Q: The target is an SprT-like domain-containing protein from Alphaproteobacteria.

Target sequence: MISEKLIIFLTSWIIENTEFDKKLDPPKFFSLTQNEMSDKACYSSNNCKVKAYYIKNDGIYFIDELLPESKMCDQSIILHEMIHHYQKNSKRSFDLDQRTLWTLQERQAIYYQNLFLISQKRKNDNKGPENVLQCEGGSYLDLQYQYKNSTQ

Starting binder sequence: MLKYGIKVKSVIANLGKGGIRFSVVLESGDRVIIDNIDGKWKVKKAKLEWSKEDIKELAKAINYYISENPDLVEIRFN

Structure prediction before any mutation:
Amino acid sequence: MISEKLIIFLTSWIIENTEFDKKLDPPKFFSLTQNEMSDKACYSSNNCKVKAYYIKNDGIYFIDELLPESKMCDQSIILHEMIHHYQKNSKRSFDLDQRTLWTLQERQAIYYQNLFLISQKRKNDNKGPENVLQCEGGSYLDLQYQYKNSTQ
Amino acid sequence: MLKYGIKVKSVIANLGKGGIRFSVVLESGDRVIIDNIDGKWKVKKAKLEWSKEDIKELAKAINYYISENPDLVEIRFN
């Protein structure tokens, strides 16, 4: 369960620190078991590493092992999916193919996730992670691709 | 994959409130700044004049480059 207080905090952070300057109604949040996530996001694979994802006009789905109220990396995963909520409900139109748009939007979400982690580390006496590489997990299917290609 | 000398060497994408500005370097060495605003492509700065047909081919080259090389695209924010 994601508390209303956390949703308000993350929403305020997004409005203050990103290009998204129009507050949106929060998405719905759904907690899944790892098996349910594997069925929904990984074609029932026994090696599913997806921790959360967003569906437009539906909500954010996340594994019940996340502790976003107490673990900063898990909180940043929720923020990452909330960025997708803002991206997919922006009224901007693009003449880009779907894969290109997805690539730009994932890079944007990771960029803001890293900014969030840095901002929270500064508030916590410079303790904690400062980027997604220092966290285990995320949108693993896409993060694995991004990390591999970004180390070049 | 792309014919006729429109081969992209690098892309910087600047994501802003009004659209996306692409700063493109071609393998020829030519530099082009091209905007995507509300789904329309407009060349903002280039040494050469770009026809509508050449702009469509440039847009395809940019899409192809980003889809094939997501890790090499630098993304900036206003």

A: Every structure and outcome here is a prediction, and none comes from a binding measurement.

Q: What does threonine in place of the binder's Leu15 do?

A: It is expected to hurt. Leu15, on the first strand, rests against the target's Gln108, and with threonine the binder has no reliable placement. A shorter, more polar side chain may cover that surface poorly. The starting design remains the parent.

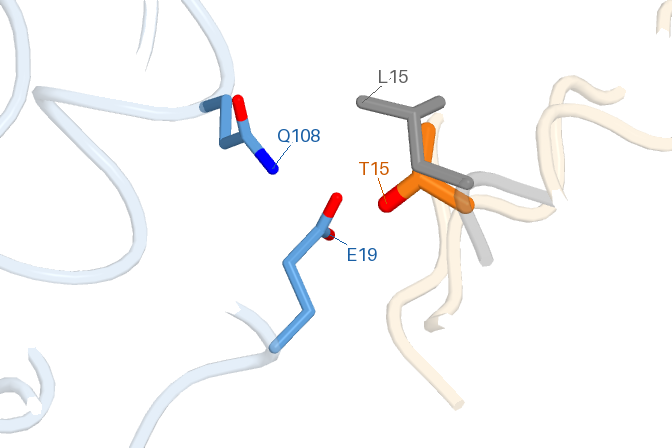
Threonine in place of Leu15 near the target's Glu19 and Gln108, with the old side chain gray, the new one orange and target residues blue. Dashes in these pictures mark polar contacts in a single prediction; the discussion ignores those that don't recur across predictions.

Q: What about threonine in place of Ile66, with valine in place of Phe77?

A: This variant is less likely to bind, by the model. The binder's helix residue Ile66 lies against the target's Thr100 and Thr103, and its loop residue Phe77 against the target's Gln108 and Tyr111. The variant cannot be placed with confidence. Lost hydrophobic bulk is a plausible cause, though neither mutation can be singled out.

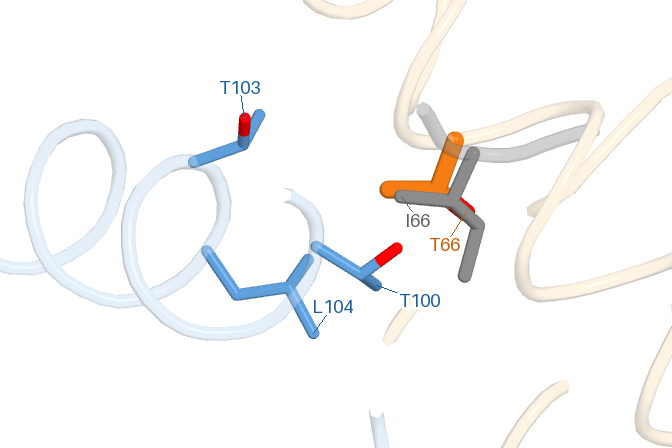
Threonine in place of Ile66, with the target's Thr100, Thr103 and Leu104.

Q: And threonine in place of Asp71?

A: Predicted binding is about the same, so the parent stays. This binder loop position grazes the target's Asn149 before and Arg107 after, which suggests a peripheral role. The binder's Phe22 also leaves the target's Leu104, at no evident cost.

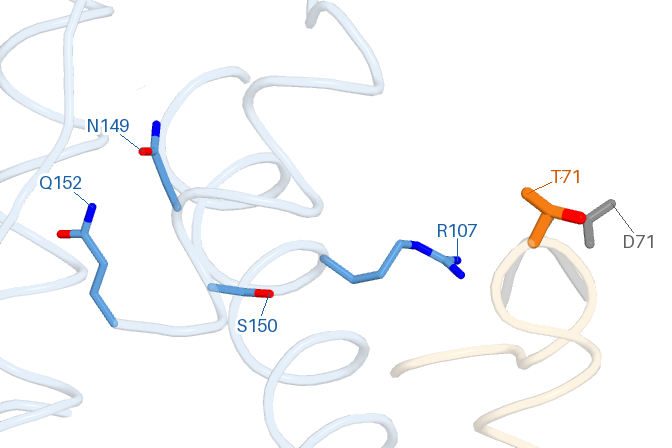
Threonine in place of Asp71, with the target's Arg107 and Asn149.

Q: How does glutamine in place of Asn63 fare, with serine in place of Asp71?

A: The pair is predicted to stabilize the complex, and both mutations enter the parent. On the binder's helix, Gln63 keeps asparagine's packing against the target's Leu96 and Asp97 and the hydrogen bonds involving backbone atoms. It trades a side-chain hydrogen bond to the target's Thr100 for packing, while the binder's Ser67 gains a bond to that threonine. Ser71 only brushes the target's Arg107. Glutamine's extra methylene may improve the fit, but this round does not separate the mutations.

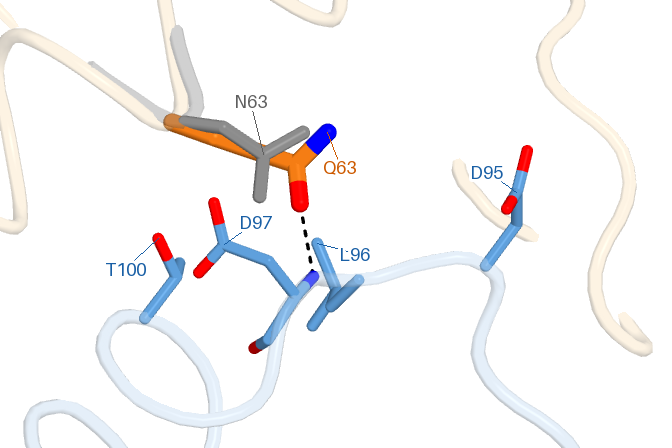
Glutamine in place of Asn63, with the target's Leu96, Asp97 and Thr100.

Q: What happens with valine in place of Ile75?

A: It is expected to help and is carried forward. Ile75, on the binder's fifth strand, contacts the target's Leu104 and Arg107, whereas valine reaches only Arg107. The contacts do not explain the gain.

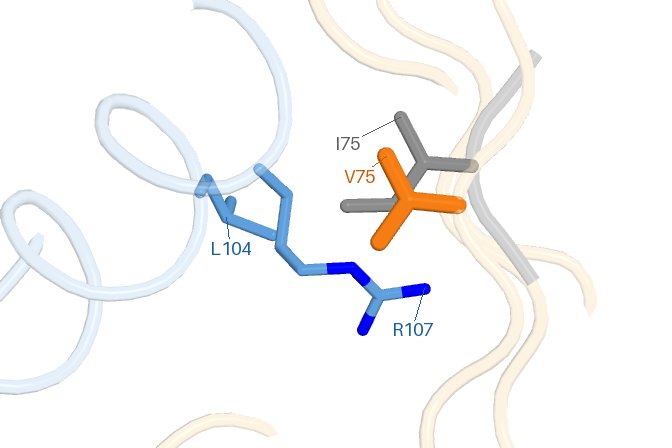
Valine in place of Ile75, with the target's Leu104 and Arg107.

Q: And phenylalanine in place of Val75?

A: By the model, this design is more likely to bind, and it becomes the parent. The ring spans the target's Thr103, Leu104 and Arg107, probably covering more nonpolar surface on that helix. Size alone is not the explanation, since valine outranks isoleucine. Elsewhere, the binder's Leu15 shifts from the target's Gln108 to Phe94, whose backbone gains a hydrogen bond from the binder's Asn36. The binder's Lys17 exchanges a salt bridge with the target's Asp21 for contact with its Glu19.

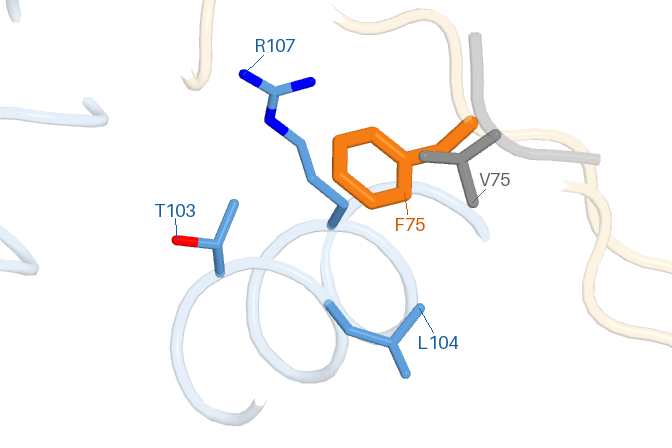
Phenylalanine in place of Val75, with the target's Thr103, Leu104 and Arg107.

Q: What does alanine in place of Gly16 do?

A: It is predicted to destabilize the complex severely. Gly16, on the binder's first strand, makes a backbone hydrogen bond to the target's Arg92, while alanine has no consistent target contact. In this parent, the added methyl may disfavor the backbone shape behind that bond.

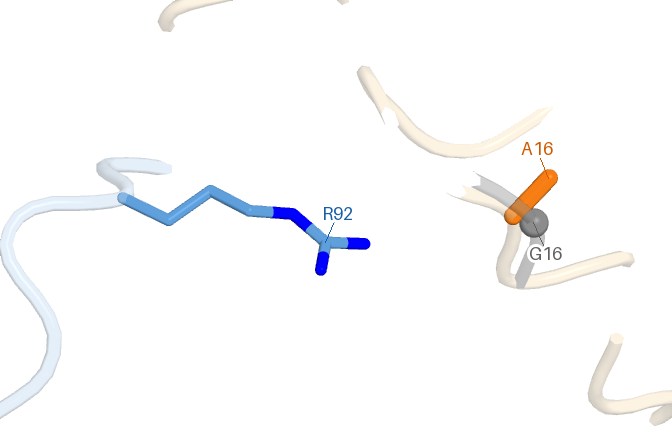
Alanine in place of Gly16, with the target's Arg92.

Q: Suppose alanine in place of Gly16 comes with aspartate in place of Ser71?

A: Together they are expected to hurt, though less than alanine alone. Ala16 skims the target's Glu19 and Arg92 without glycine's hydrogen bond. Asp71, like serine, hardly meets the target's Arg107. Their opposite charges might soften the loss, but no salt bridge appears.

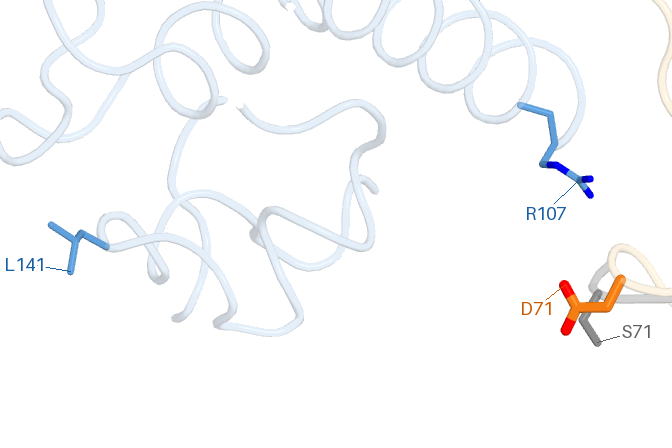
Aspartate in place of Ser71, with the target's Arg107 and Leu141.

Q: How about glutamate in place of Leu15, plus asparagine in place of Gln63?

A: That design is far less likely to bind, by the model. In the parent, Leu15 sits against the target's Phe94, and Gln63 against its Leu96, Asp97 and Thr100. The variant has no dependable bound arrangement. A charge in a hydrophobic contact and a shorter helix side chain could both contribute.

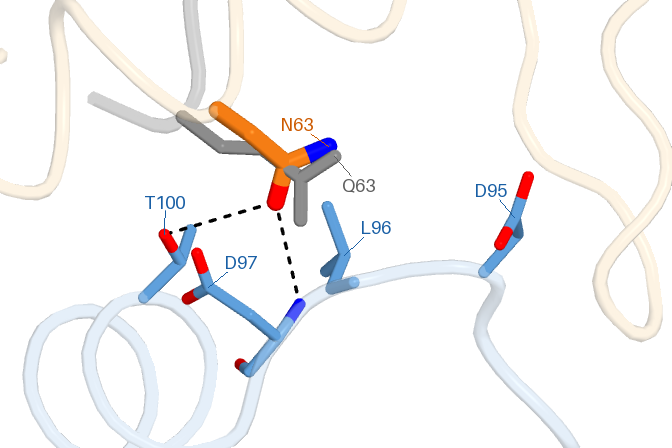
Asparagine in place of Gln63, with the target's Leu96, Asp97 and Thr100.

Q: And phenylalanine in place of Leu15?

A: It is expected to hurt badly. The ring settles on the target's Leu104 instead of Phe94. The binder's Asn36 loses its bond to the target's Phe94 backbone, and the binder's Phe75 loses the target's Thr103. Although the binder's Trp41 gains bonds to the target's Asp95, the bulkier residue seems to shift the interface unfavorably.

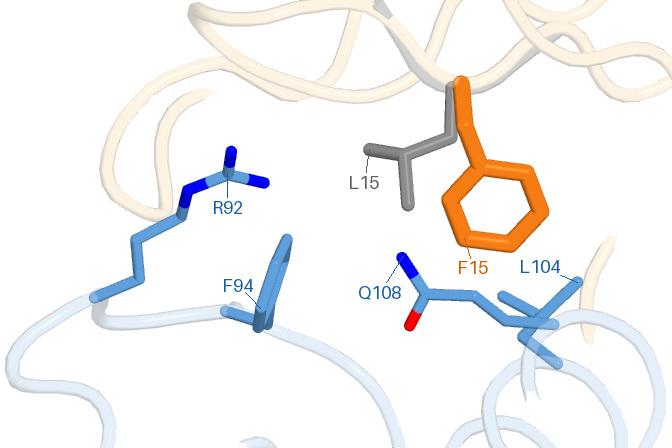
Phenylalanine in place of Leu15, with the target's Phe94 and Leu104.

Q: What comes of valine in place of Ile20?

A: The mutation is predicted to destabilize the complex. Either side chain reaches the target's Phe94 from the second strand, but with valine the binder's Leu15 and Asn36 lose their contacts with that residue. Isoleucine's extra carbon may help hold this cluster together.

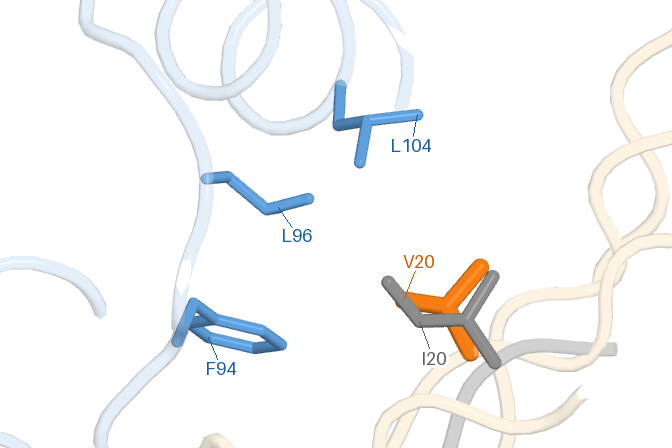
Valine in place of Ile20, with the target's Phe94, Leu96 and Leu104.

Q: What about methionine in place of Ser71, with tryptophan in place of Phe75?

A: Binding is much less likely, by the model. Trp75 meets the same three target residues as phenylalanine, and Met71 only grazes the target's Arg107 and Asp142. The binder's Val73 loses its backbone hydrogen bond to that arginine. Crowding by the larger ring is possible, but methionine may share the blame.

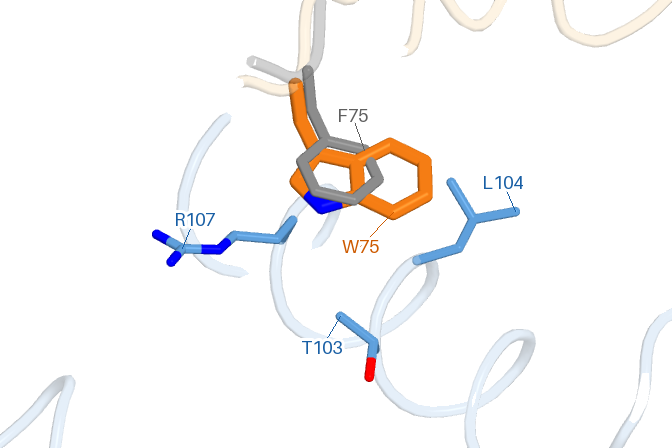
Tryptophan in place of Phe75, with the target's Thr103, Leu104 and Arg107.

Q: And tyrosine in place of Phe77?

A: A large destabilization is predicted. The parent's Phe77 nestles among the target's Leu104, Arg107, Gln108 and Tyr111, and tyrosine retains only Tyr111. Burying a hydroxyl without a partner is costly, which may push the ring out of position.

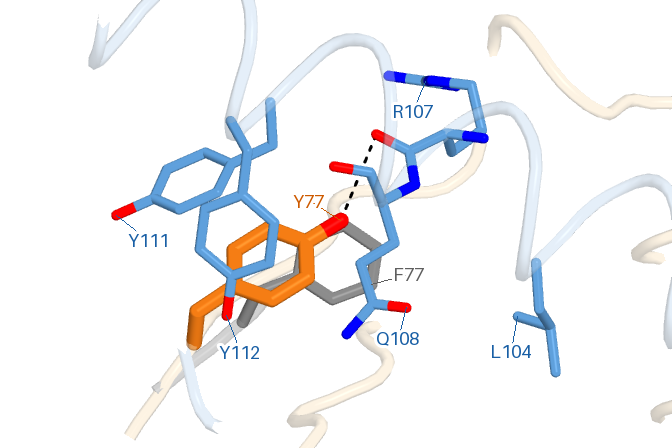
Tyrosine in place of Phe77, with the target's Leu104, Arg107, Gln108 and Tyr111.

Q: How do histidine in place of Gln63 and threonine in place of Ser71 fare?

A: They are expected to hurt greatly. The parent's Gln63 packs and hydrogen-bonds around the target's Asp97 and Thr100, while its Ser71 is marginal. The variant has no trustworthy placement. Histidine's ring may fail to mimic flexible glutamine, though its effect is not isolated.

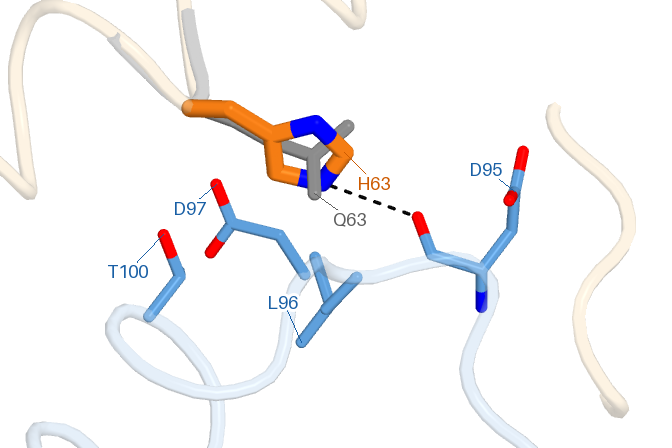
Histidine in place of Gln63, with the target's Leu96, Asp97 and Thr100.

Q: What about alanine in place of Gly16, with lysine in place of Gly19?

A: This combination is predicted to stabilize the complex and becomes the parent. Ala16 gives up the bond to the target's Arg92 and just brushes its Glu19. Position 19, on the binder's second strand, moves its faint contact from the target's Arg92 to Phe94. Nearby, the binder's Leu15 and Ile20 both gain the target's Leu104, and the binder's Lys17 backbone bonds to the target's Glu19. Since alanine alone is expected to hurt the same parent, lysine appears to make the difference, perhaps by reshaping the turn between the strands.

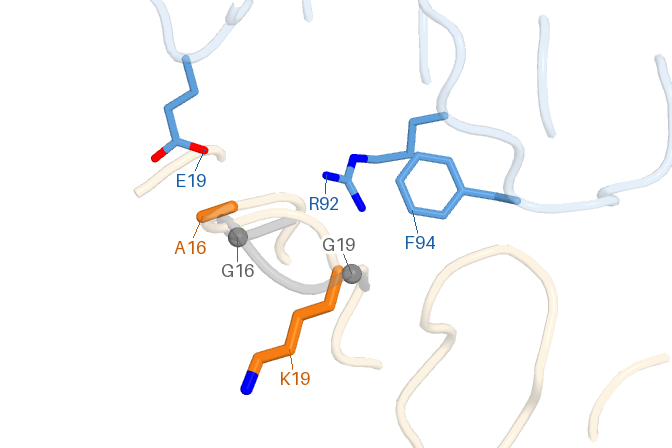
Alanine in place of Gly16 and lysine in place of Gly19, with the target's Glu19, Arg92 and Phe94.

Q: And arginine in place of Lys17, with asparagine in place of Ser67?

A: Predicted stability is essentially unchanged, so neither is kept. In the binder's loop, Arg17 preserves the backbone bond to the target's Glu19. On the helix, Asn67 still contacts the target's Arg99 and Thr100 and adds a bond to its Asp97, but the binder's Glu68 loses a salt bridge with that arginine. Gains and losses may cancel.

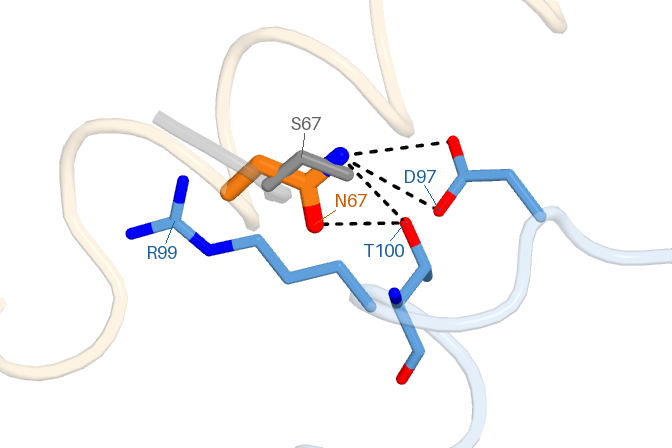
Asparagine in place of Ser67, with the target's Asp97, Arg99 and Thr100.

Q: What do threonine in place of Asp38 and histidine in place of Phe77 do?

A: By the model, they make binding far less likely. The binder's loop residue Asp38 forms a salt bridge with the target's Arg92, whereas threonine merely skims its Ser93. His77 keeps the target's Tyr111 but leaves Leu104, Arg107 and Gln108 for hydrogen bonds with the target's Glu19 and Tyr112. Either the lost charge pair or the displaced ring could be responsible.

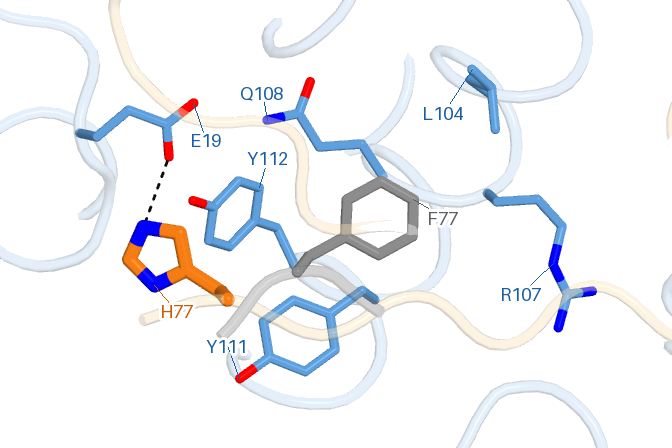
Histidine in place of Phe77, with the target's Glu19, Leu104, Tyr111 and Tyr112.

Q: And leucine in place of Gly18?

A: It is expected to hurt considerably. The binder's Gly18 bonds through its backbone to the target's Arg92, which leucine scarcely touches. The binder also loses the Asp38 salt bridge, and its Ile20 and Phe77 come off the target's Leu104. This loop may need a conformation that glycine adopts more easily.

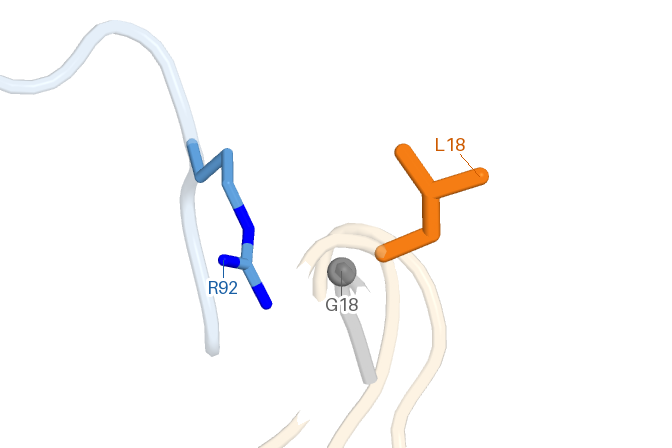
Leucine in place of Gly18, with the target's Arg92.

Q: Which design ranks highest overall?

A: The one carrying Ala16, Lys19, Gln63, Ser71 and Phe75, which by the model is far more likely to bind than the start and has a confidently predicted interface.

Its sequence: MLKYGIKVKSVIANLAKGKIRFSVVLESGDRVIIDNIDGKWKVKKAKLEWSKEDIKELAKAIQYYISENPSLVEFRFN

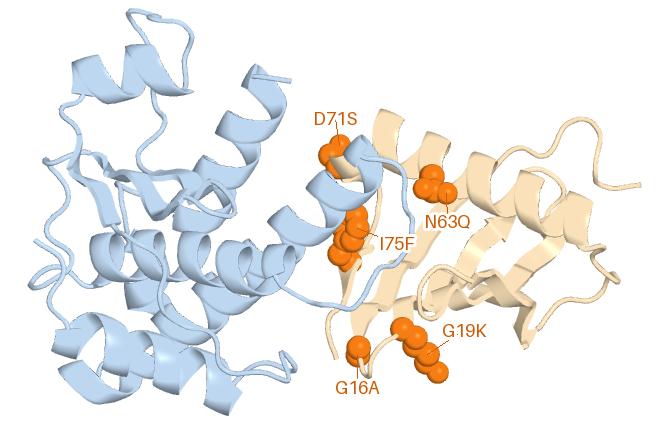
The whole final complex, with the target pale blue, the binder pale orange and side chains that differ from the start as orange spheres.

Q: What does this target want from a binder?

A: The predictions favor closely fitted hydrophobic side chains: Leu15 and Ile20 against the target's Phe94 and Leu104, and Phe75 and Phe77 along the target helix from Thr103 to Tyr111. On the binder's helix, they favor Gln63 and Ile66 around the target's Thr100, with Ser67 and Glu68 making polar contacts to its Arg99. The target's Arg92 is met by the binder's flexible Gly18 and acidic Asp38, while binder position 71 stays at the margin.

The predictions disfavor threonine or phenylalanine at binder position 15, valine at 20, leucine at 18, tyrosine at 77, and Ala16 without Lys19. With less certainty, because these mutations come in pairs, they also argue against glutamate at 15, threonine at 38 or 66, asparagine or histidine at 63, tryptophan at 75, and valine or histidine at 77.